# Shaping a minibinder for holo-[acyl-carrier-protein] synthase

The target is holo-[acyl-carrier-protein] synthase from Betaproteobacteria, an enzyme that activates acyl carrier protein by attaching its phosphopantetheine arm.

Target sequence: MIFGIGTDIVEIQRIEKIFSKFNNRFAKKILSKKEYEAFQISNAPAHFLAKRFAAKEAVAKALGLGFRDPISFHGIEVDHNDLGAPFFKFNAQISKFLDQKKINKCHLSISDEKNIASAFVVLEV

Starting binder: DDDELVEIIRRLLRRSGLDVDDEEIRDALEFFKELFPNWSEEEIAEFVVDFLREVREEERRAQ

Predicted structure:
Amino acid sequence: MIFGIGTDIVEIQRIEKIFSKFNNRFAKKILSKKEYEAFQISNAPAHFLAKRFAAKEAVAKALGLGFRDPISFHGIEVDHNDLGAPFFKFNAQISKFLDQKKINKCHLSISDEKNIASAFVVLEV
Amino acid sequence: DDDELVEIIRRLLRRSGLDVDDEEIRDALEFFKELFPNWSEEEIAEFVVDFLREVREEERRAQ
Repeated sequence: MIFGIGTDIVEIQRIEKIFSKFNNRFAKKILSKKEYEAFQISNAPAHFLAKRFAAKEAVAKALGLGFRDPISFHGIEVDHNDLGAPFFKFNAQISKFLDQKKINKCHLSISDEKNIASAFVVLEV
Repeated sequence: DDDELVEIIRRLLRRSGLDVDDEEIRDALEFFKELFPNWSEEEIAEFVVDFLREVREEERRAQ
């Protein structure tokens, strides 16, 4: 049974404006330490950041809380399996919240084009 | 409104010894309001203050 769905779309140009104005400080606010290390060696840093931002926004929307306690950017990490498919890792606080809501599975899909990144999330109970 | 939020943010930054011009505060405020459409003005202002404080502190240490 579906608990919720969420989607988000991010313009790459907006992320590029952040870099010109704030350098990597926004990325540090959004990305986990592991994600930030991968970001620093990415060939397409604006796309990298846009995809993670879109994914984190999408799951926050799917939960119905946005970024209110216990949902935080650093508490959500996007990783990839051996086939390159994205999935979420959650910190202990978010994992506990998911258990309380009986959410058993979190599905994530990420796409991007030249000018946009998008993410789609389905939460199952 | 935005003018009030810009003044609040400027005053909070000045308490930290930071003199950030209103244009930079307004650009950050406008930008993060679009990123966080569901956040209250108070939440966005607090985020902007913390963000700009960190930016200035890192710039100072890099010199």

The site is mostly helical. On the target it includes hydrophobic residues such as I18, F22, F26, F53 and F73, basic ones such as K21, R25 and K29, and the acidic D8 and E57.

All structures and binding effects here are computed predictions, not measurements. Each variant mutates the working design, meaning the best so far. We begin with a 63-residue minibinder that the model cannot place reliably on the target.

## 1. Positions 24, 50 and 52

The first variant combines E24->L in binder helix 2 with D50->L and L52->R in helix 3. Without a dependable pose, the old residues have no known partners. Predicted affinity decreases. The variant is not reliably placed either, so contacts offer no explanation.

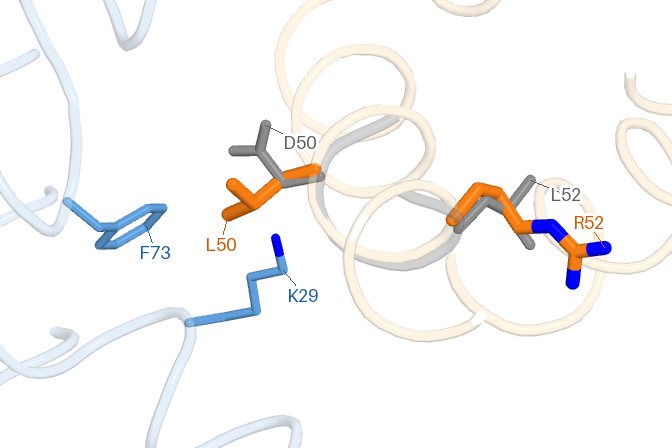
D50->L and L52->R near target K29 and F73, with the old binder overlaid on the new pose and, as in all close-ups, old side chains gray, new ones orange and target residues blue. Only one of the repeated predictions is pictured each time, with dashes for its possible hydrogen bonds; the discussion ignores those that don't recur across predictions.

## 2. Positions 32 and 58

F32->V shrinks an aromatic side chain in helix 2, while E58->R reverses a charge in helix 3. The pair lowers predicted affinity, and the pose remains uncertain.

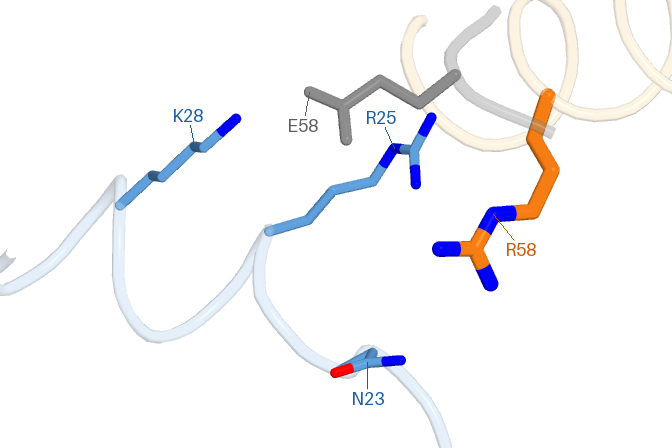
E58->R with target N23, R25 and K28.

## 3. Positions 32, 50 and 58

F32->A and D50->A cut two side chains to methyl groups, and E58->K swaps acid for base. Predicted affinity falls, with no trustworthy pose. Like the previous variant, this one removes both the ring at 32 and the acid at 58, so either could matter.

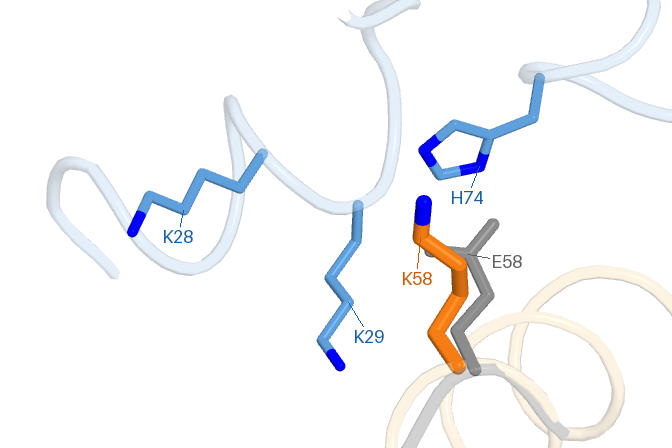
E58->K near target K28, K29 and H74, with the old binder overlaid on the new pose.

## 4. Positions 34, 38 and 54

E34->Y adds a ring to helix 2, N38->L makes the following loop more hydrophobic, and E54->D shortens an acid in helix 3. Predicted affinity is essentially unchanged. Placement stays unresolved, and we keep the starting design.

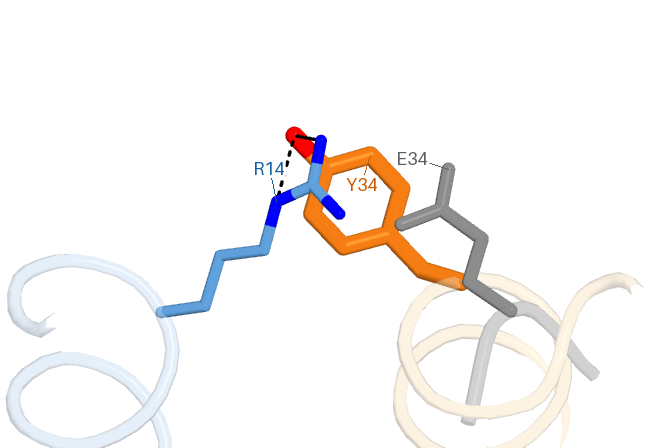
E34->Y beside target R14.

## 5. Positions 35, 36 and 51

Three hydrophobic residues change: L35->I at the end of helix 2, F36->D in the loop and F51->V in helix 3. The result is a decrease in predicted affinity. Lost nonpolar surface is a possible cause, but there is no firm pose to check.

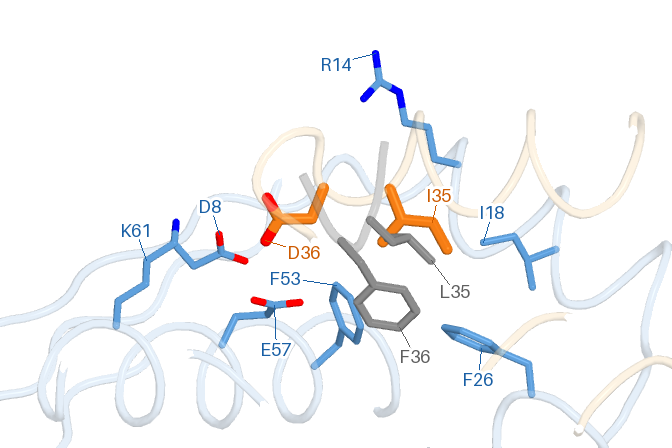
L35->I and F36->D among target D8, I18, F26, F53 and E57.

## 6. Positions 34, 36 and 51

E34->D shortens an acid, while F36->H and F51->S replace phenylalanines with polar residues. Predicted affinity drops, and the binder's position is still unclear.

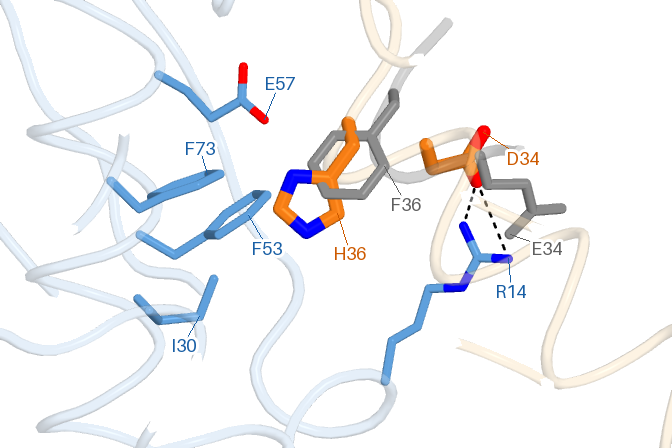
F36->H and E34->D with target R14, F53, E57 and F73.

## 7. Positions 28, 51 and 58

A28->L adds bulk to helix 2. In helix 3, F51->R introduces a charge and E58->M removes one. This combination decreases predicted affinity, with no reliable pose. Every variant replacing F51 has fared worse, though always alongside other mutations.

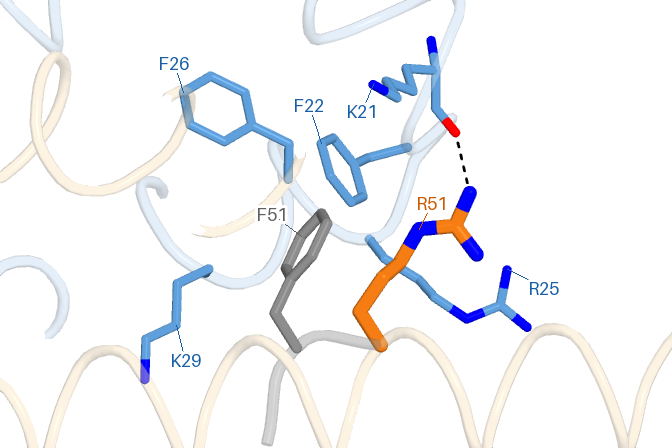
F51->R near target F22, R25, F26 and K29.

## 8. Positions 34, 54 and 59

E34->K reverses a charge in helix 2, and E54->D and E59->D shorten acids in helix 3. Predicted affinity holds about level. No clear pose emerges, and the start remains the working design.

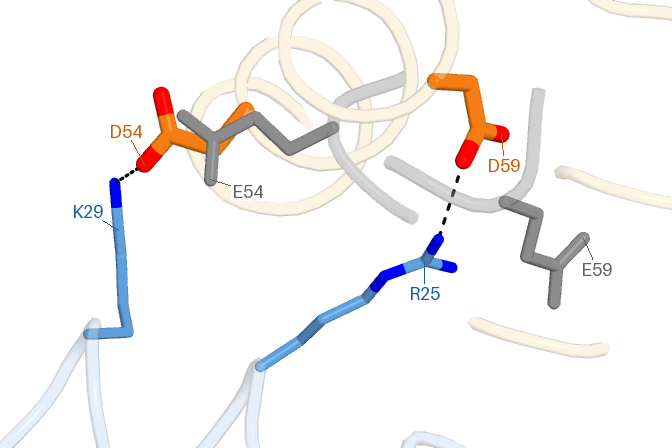
E54->D and E59->D with target R25 and K29.

## 9. Positions 24, 31 and 50

E24->T and F31->L in helix 2 join D50->S in helix 3, removing two acids and a ring whose partners are unknown. Predicted affinity increases sharply, and this becomes the working design.

The binder now has a well-defined pose. L31 nestles against target K17, I18, K21 and F22, S50 hydrogen-bonds to target K29, and T24 grazes target F22. Leucine may fit between I18, F22 and the lysines' carbon chains better than a rigid ring, but the three mutations share the credit.

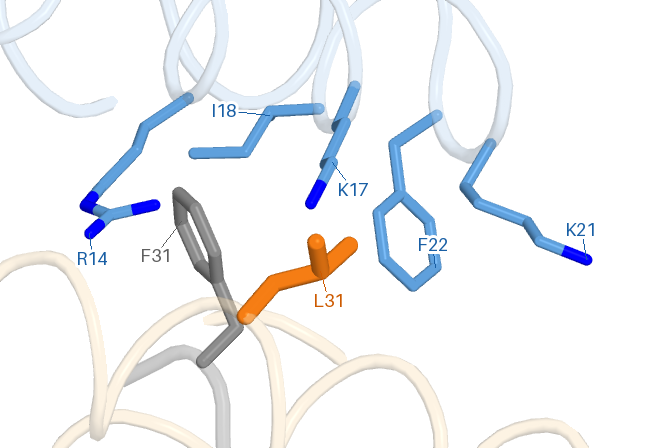
F31->L among target R14, K17, I18, K21 and F22.

## 10. Positions 31 and 35

L31->F restores the ring beside target I18 and F22. L35->A trims a leucine that rests on target I15, F26 and F53. Predicted affinity decreases steeply, and the defined pose is lost. Crowding at 31, a cavity at 35, or both could be responsible.

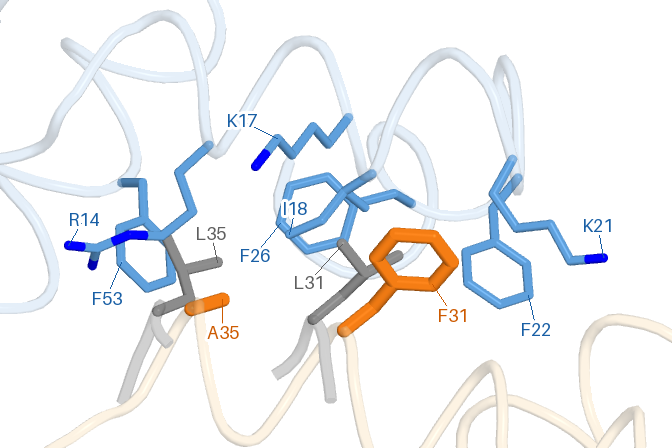
L31->F and L35->A with target I18, K21, F22, F26 and F53.

## 11. Positions 28 and 34

A28->K lengthens a residue lying against target F22, and E34->W enlarges one that only brushes target R14 and K17. There is a large fall in predicted affinity, and placement becomes unreliable. Lysine may be too long and charged for the spot beside F22, although the tryptophan could also interfere.

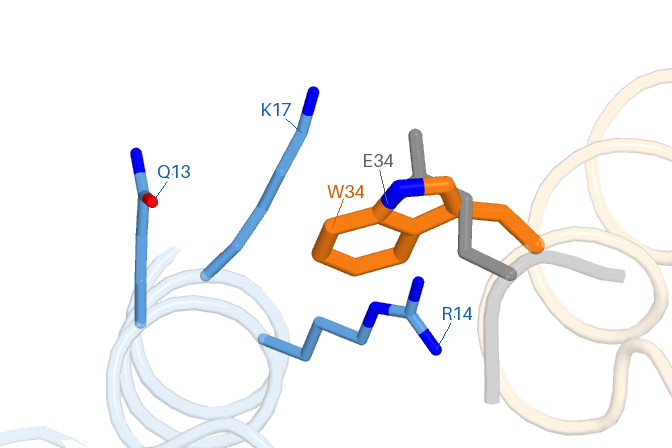
E34->W near target Q13, R14 and K17.

## 12. Positions 36 and 58

F36->S removes a loop ring that contacts target F53, E57 and F73. E58->H replaces an acid paired with target R25 and K28. Predicted affinity hardly moves, and the working design stays.

S36 only skims target F53 and E57, but binder W39 gains contact with E57, and H58 hydrogen-bonds to target R25. These contacts may offset the losses. The ring at 36 appears dispensable.

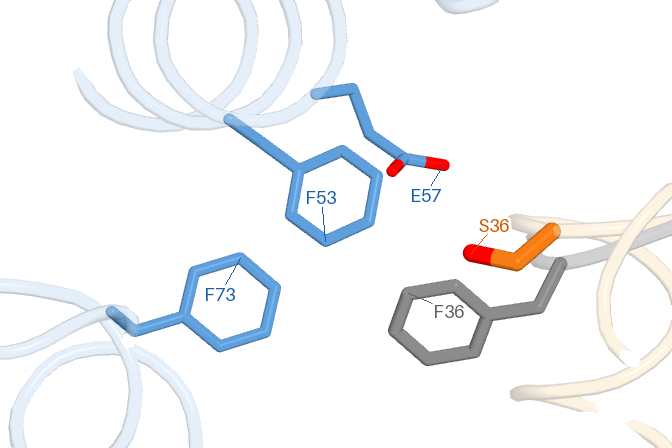
F36->S with target F53, E57 and F73.

## 13. Positions 39, 47 and 59

W39->M alters a loop residue lying on target F67 and F73. In helix 3, F47->V shrinks a side chain set against target F26, K29 and F73, and E59->Q neutralizes one that grazes target R25. Predicted affinity plunges, leaving no dependable pose. The smaller side chains at 39 and 47 probably cover this aromatic surface poorly.

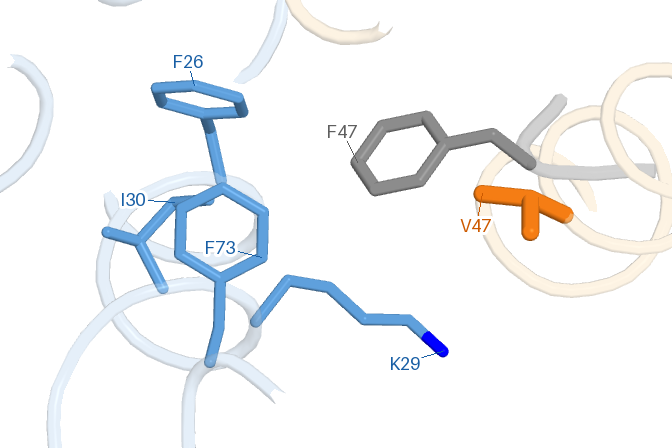
F47->V among target F26, K29, I30 and F73.

## 14. Positions 28, 35 and 58

A28->I adds bulk against target F22, L35->A withdraws from target I15, F26 and F53, and E58->V gives up salt bridges to target R25 and K28. Predicted affinity decreases greatly.

The binder adopts a different pose, with I28 on target I18, A35 on target E57 and F67, and V58 against target R25 and K28. Enlarging 28 and trimming 35 have each accompanied an earlier large loss, suggesting that side-chain size helps seat helix 2.

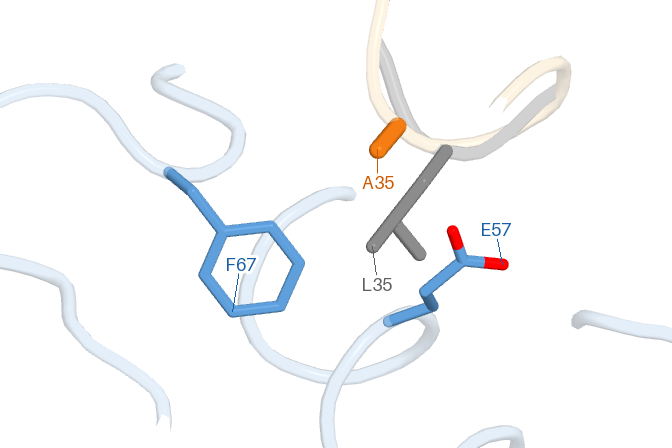
L35->A near target E57 and F67, with the old binder overlaid on the new pose.

## 15. Positions 31 and 34

L31->R puts a charge where leucine meets target K17, I18, K21 and F22. E34->A removes an acid lightly touching target R14 and K17. Predicted affinity goes down.

R31 hydrogen-bonds to the backbone of target K17 and still touches I18 and K21, but loses F22. A34 contacts target R14, including through a backbone hydrogen bond. These bonds probably cannot repay poorer hydrophobic packing and added positive charge near lysines.

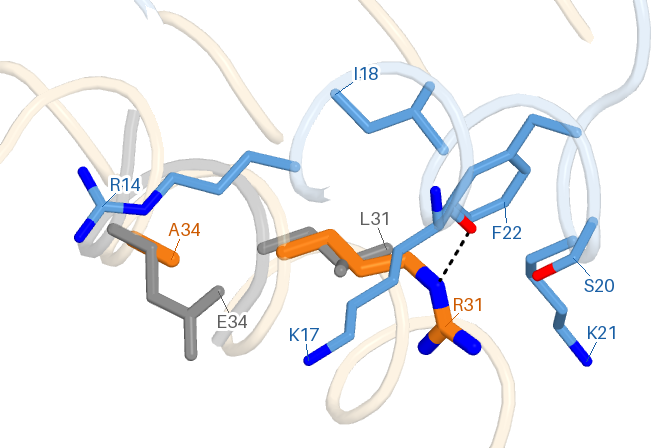
L31->R and E34->A with target R14, K17, I18, K21 and F22.

## 16. Positions 34 and 54

E34->Y places a ring at the loose contact with target R14 and K17, while E54->M replaces an acid paired with target K29. The variant's predicted affinity decreases.

Y34 lies on target R14 and hydrogen-bonds to target E11. M54 touches target R25, K28 and K29, but the salt bridge is gone, as is binder L35's contact with target I15. The lost charge pair and altered packing may outweigh the new contacts.

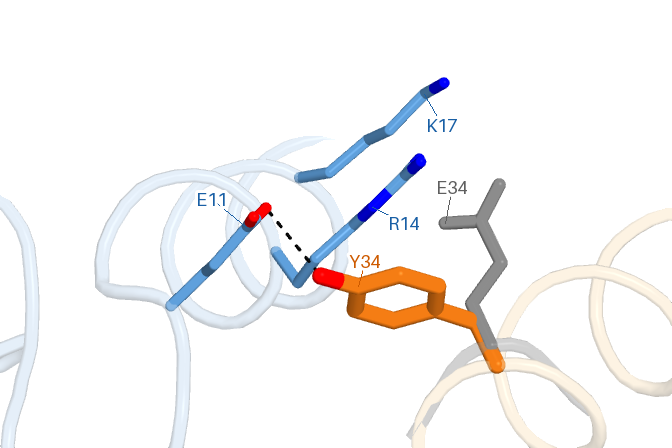
E34->Y with target E11, R14 and K17.

## 17. Positions 27, 32 and 34

D27->A removes a salt bridge to target K21, F32->I replaces a ring resting on target I18 and F26, and E34->K reverses the charge near target R14 and K17. Predicted affinity falls heavily, and no reliable pose remains. Helix 2 plausibly loses both hydrophobic fit and its attraction to this basic surface.

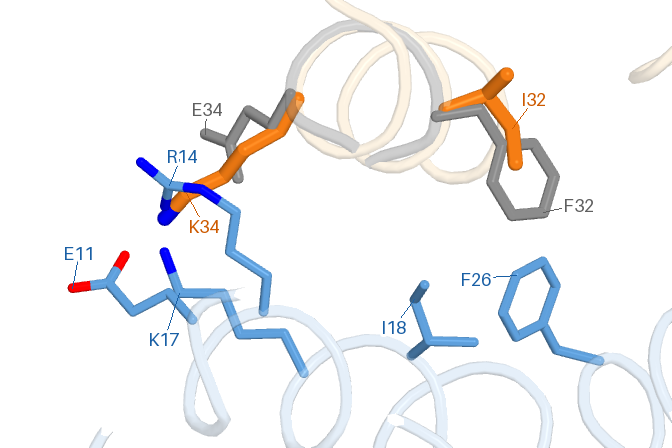
E34->K and F32->I near target R14, K17, I18 and F26, with the variant overlaid on the earlier design's pose.

## 18. Positions 36, 38 and 54

F36->K puts a charge where the loop meets target F53, E57 and F73. N38->D adds an acid at a faint contact with target K61, and E54->D shortens the partner of target K29. Predicted affinity increases, and all three mutations enter the working design.

K36 forms salt bridges with target D8 and E57 while still touching F53. D38 pairs with target K61, and D54 keeps the K29 bridge. Binder L35 gains target I18, and binder W39 trades target F67 for F53 and E57.

The loop's new charge pairs probably drive the gain. They appear to outweigh a lost bridge from binder E43 to target R68 and two like-charge approaches: K36 near target K61, and D38 near target D8.

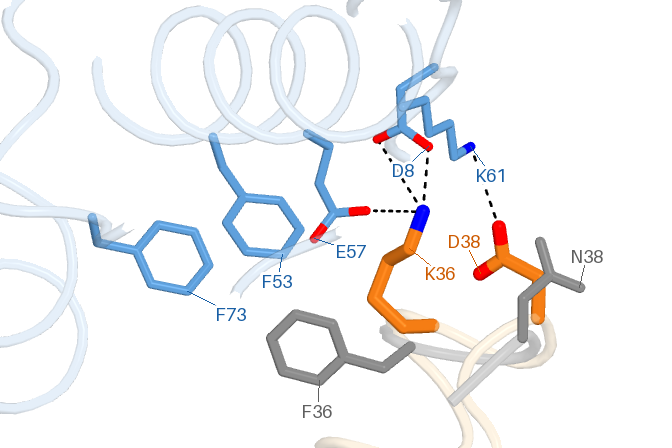
F36->K and N38->D among target D8, F53, E57, K61 and F73.

## 19. Positions 43 and 46

In helix 3, E43->R reverses an acid that now barely reaches target R68, and E46->A removes a salt bridge to that same arginine. Predicted affinity rises, so both are kept.

R43 pairs with target E57 and lies against target F67. A46 makes no lasting target contact, while binder T24 settles onto target F22. Arginine's ability to offer both charge and packing surface may more than cover the lost bridge.

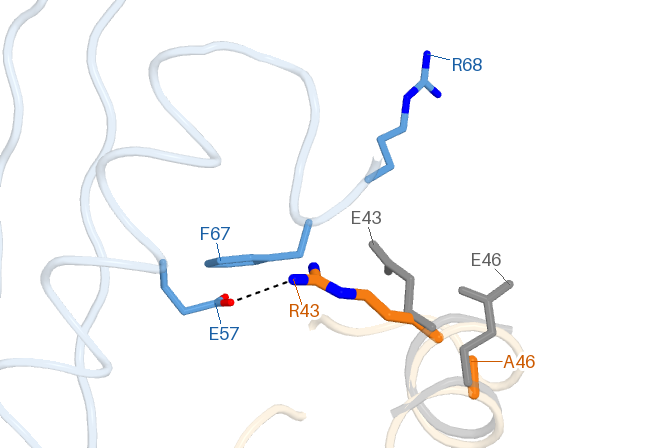
E43->R and E46->A with target E57, F67 and R68.

## The final design

Variant 19 is the best overall, with a confidently modelled interface and far higher predicted affinity than the start. It carries E24->T, F31->L, F36->K, N38->D, E43->R, E46->A, D50->S and E54->D.

Final binder: DDDELVEIIRRLLRRSGLDVDDETIRDALELFKELKPDWSEERIAAFVVSFLRDVREEERRAQ

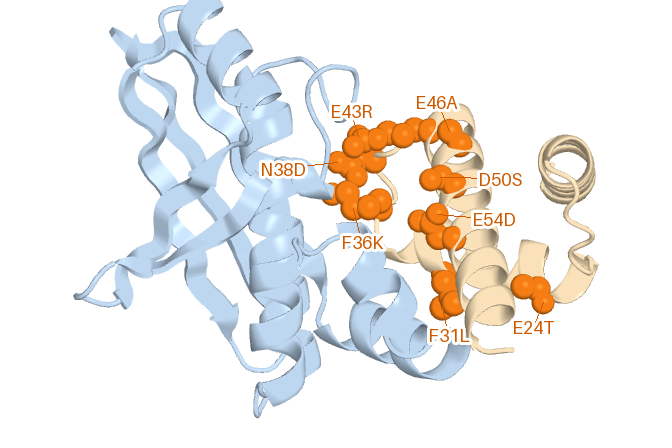
The whole final complex, with the target pale blue, the binder pale orange and side chains that differ from the start as orange spheres.

## What this target wants

Mutations always came in groups, so preferences at single positions are inferences.

The predictions favor a well-fitted hydrophobic center. Binder L31, F32 and L35 cover the target's I18, F22, F26 and F53 surface, with small A28 and T24 against F22. The binder's aromatic W39, F47 and F51 extend that coverage from target F73 back to F22.

Around this center, they favor complementary charges. Binder acids at 27, 34, 54, 58 and 59 meet target K21, K17, K29, K28 and R25, while serine at 50 hydrogen-bonds to K29. Near the loop, the preference shifts: binder K36 and R43 engage the target's acidic D8 and E57 patch, and binder D38 pairs with target K61.

The predictions argue against bulk at binder position 28, a ring or positive charge at 31, and smaller side chains at 32, 35, 39, 47 or 51. Keep the acids facing the target's basic rim where possible, since a new contact may not repay a lost salt bridge.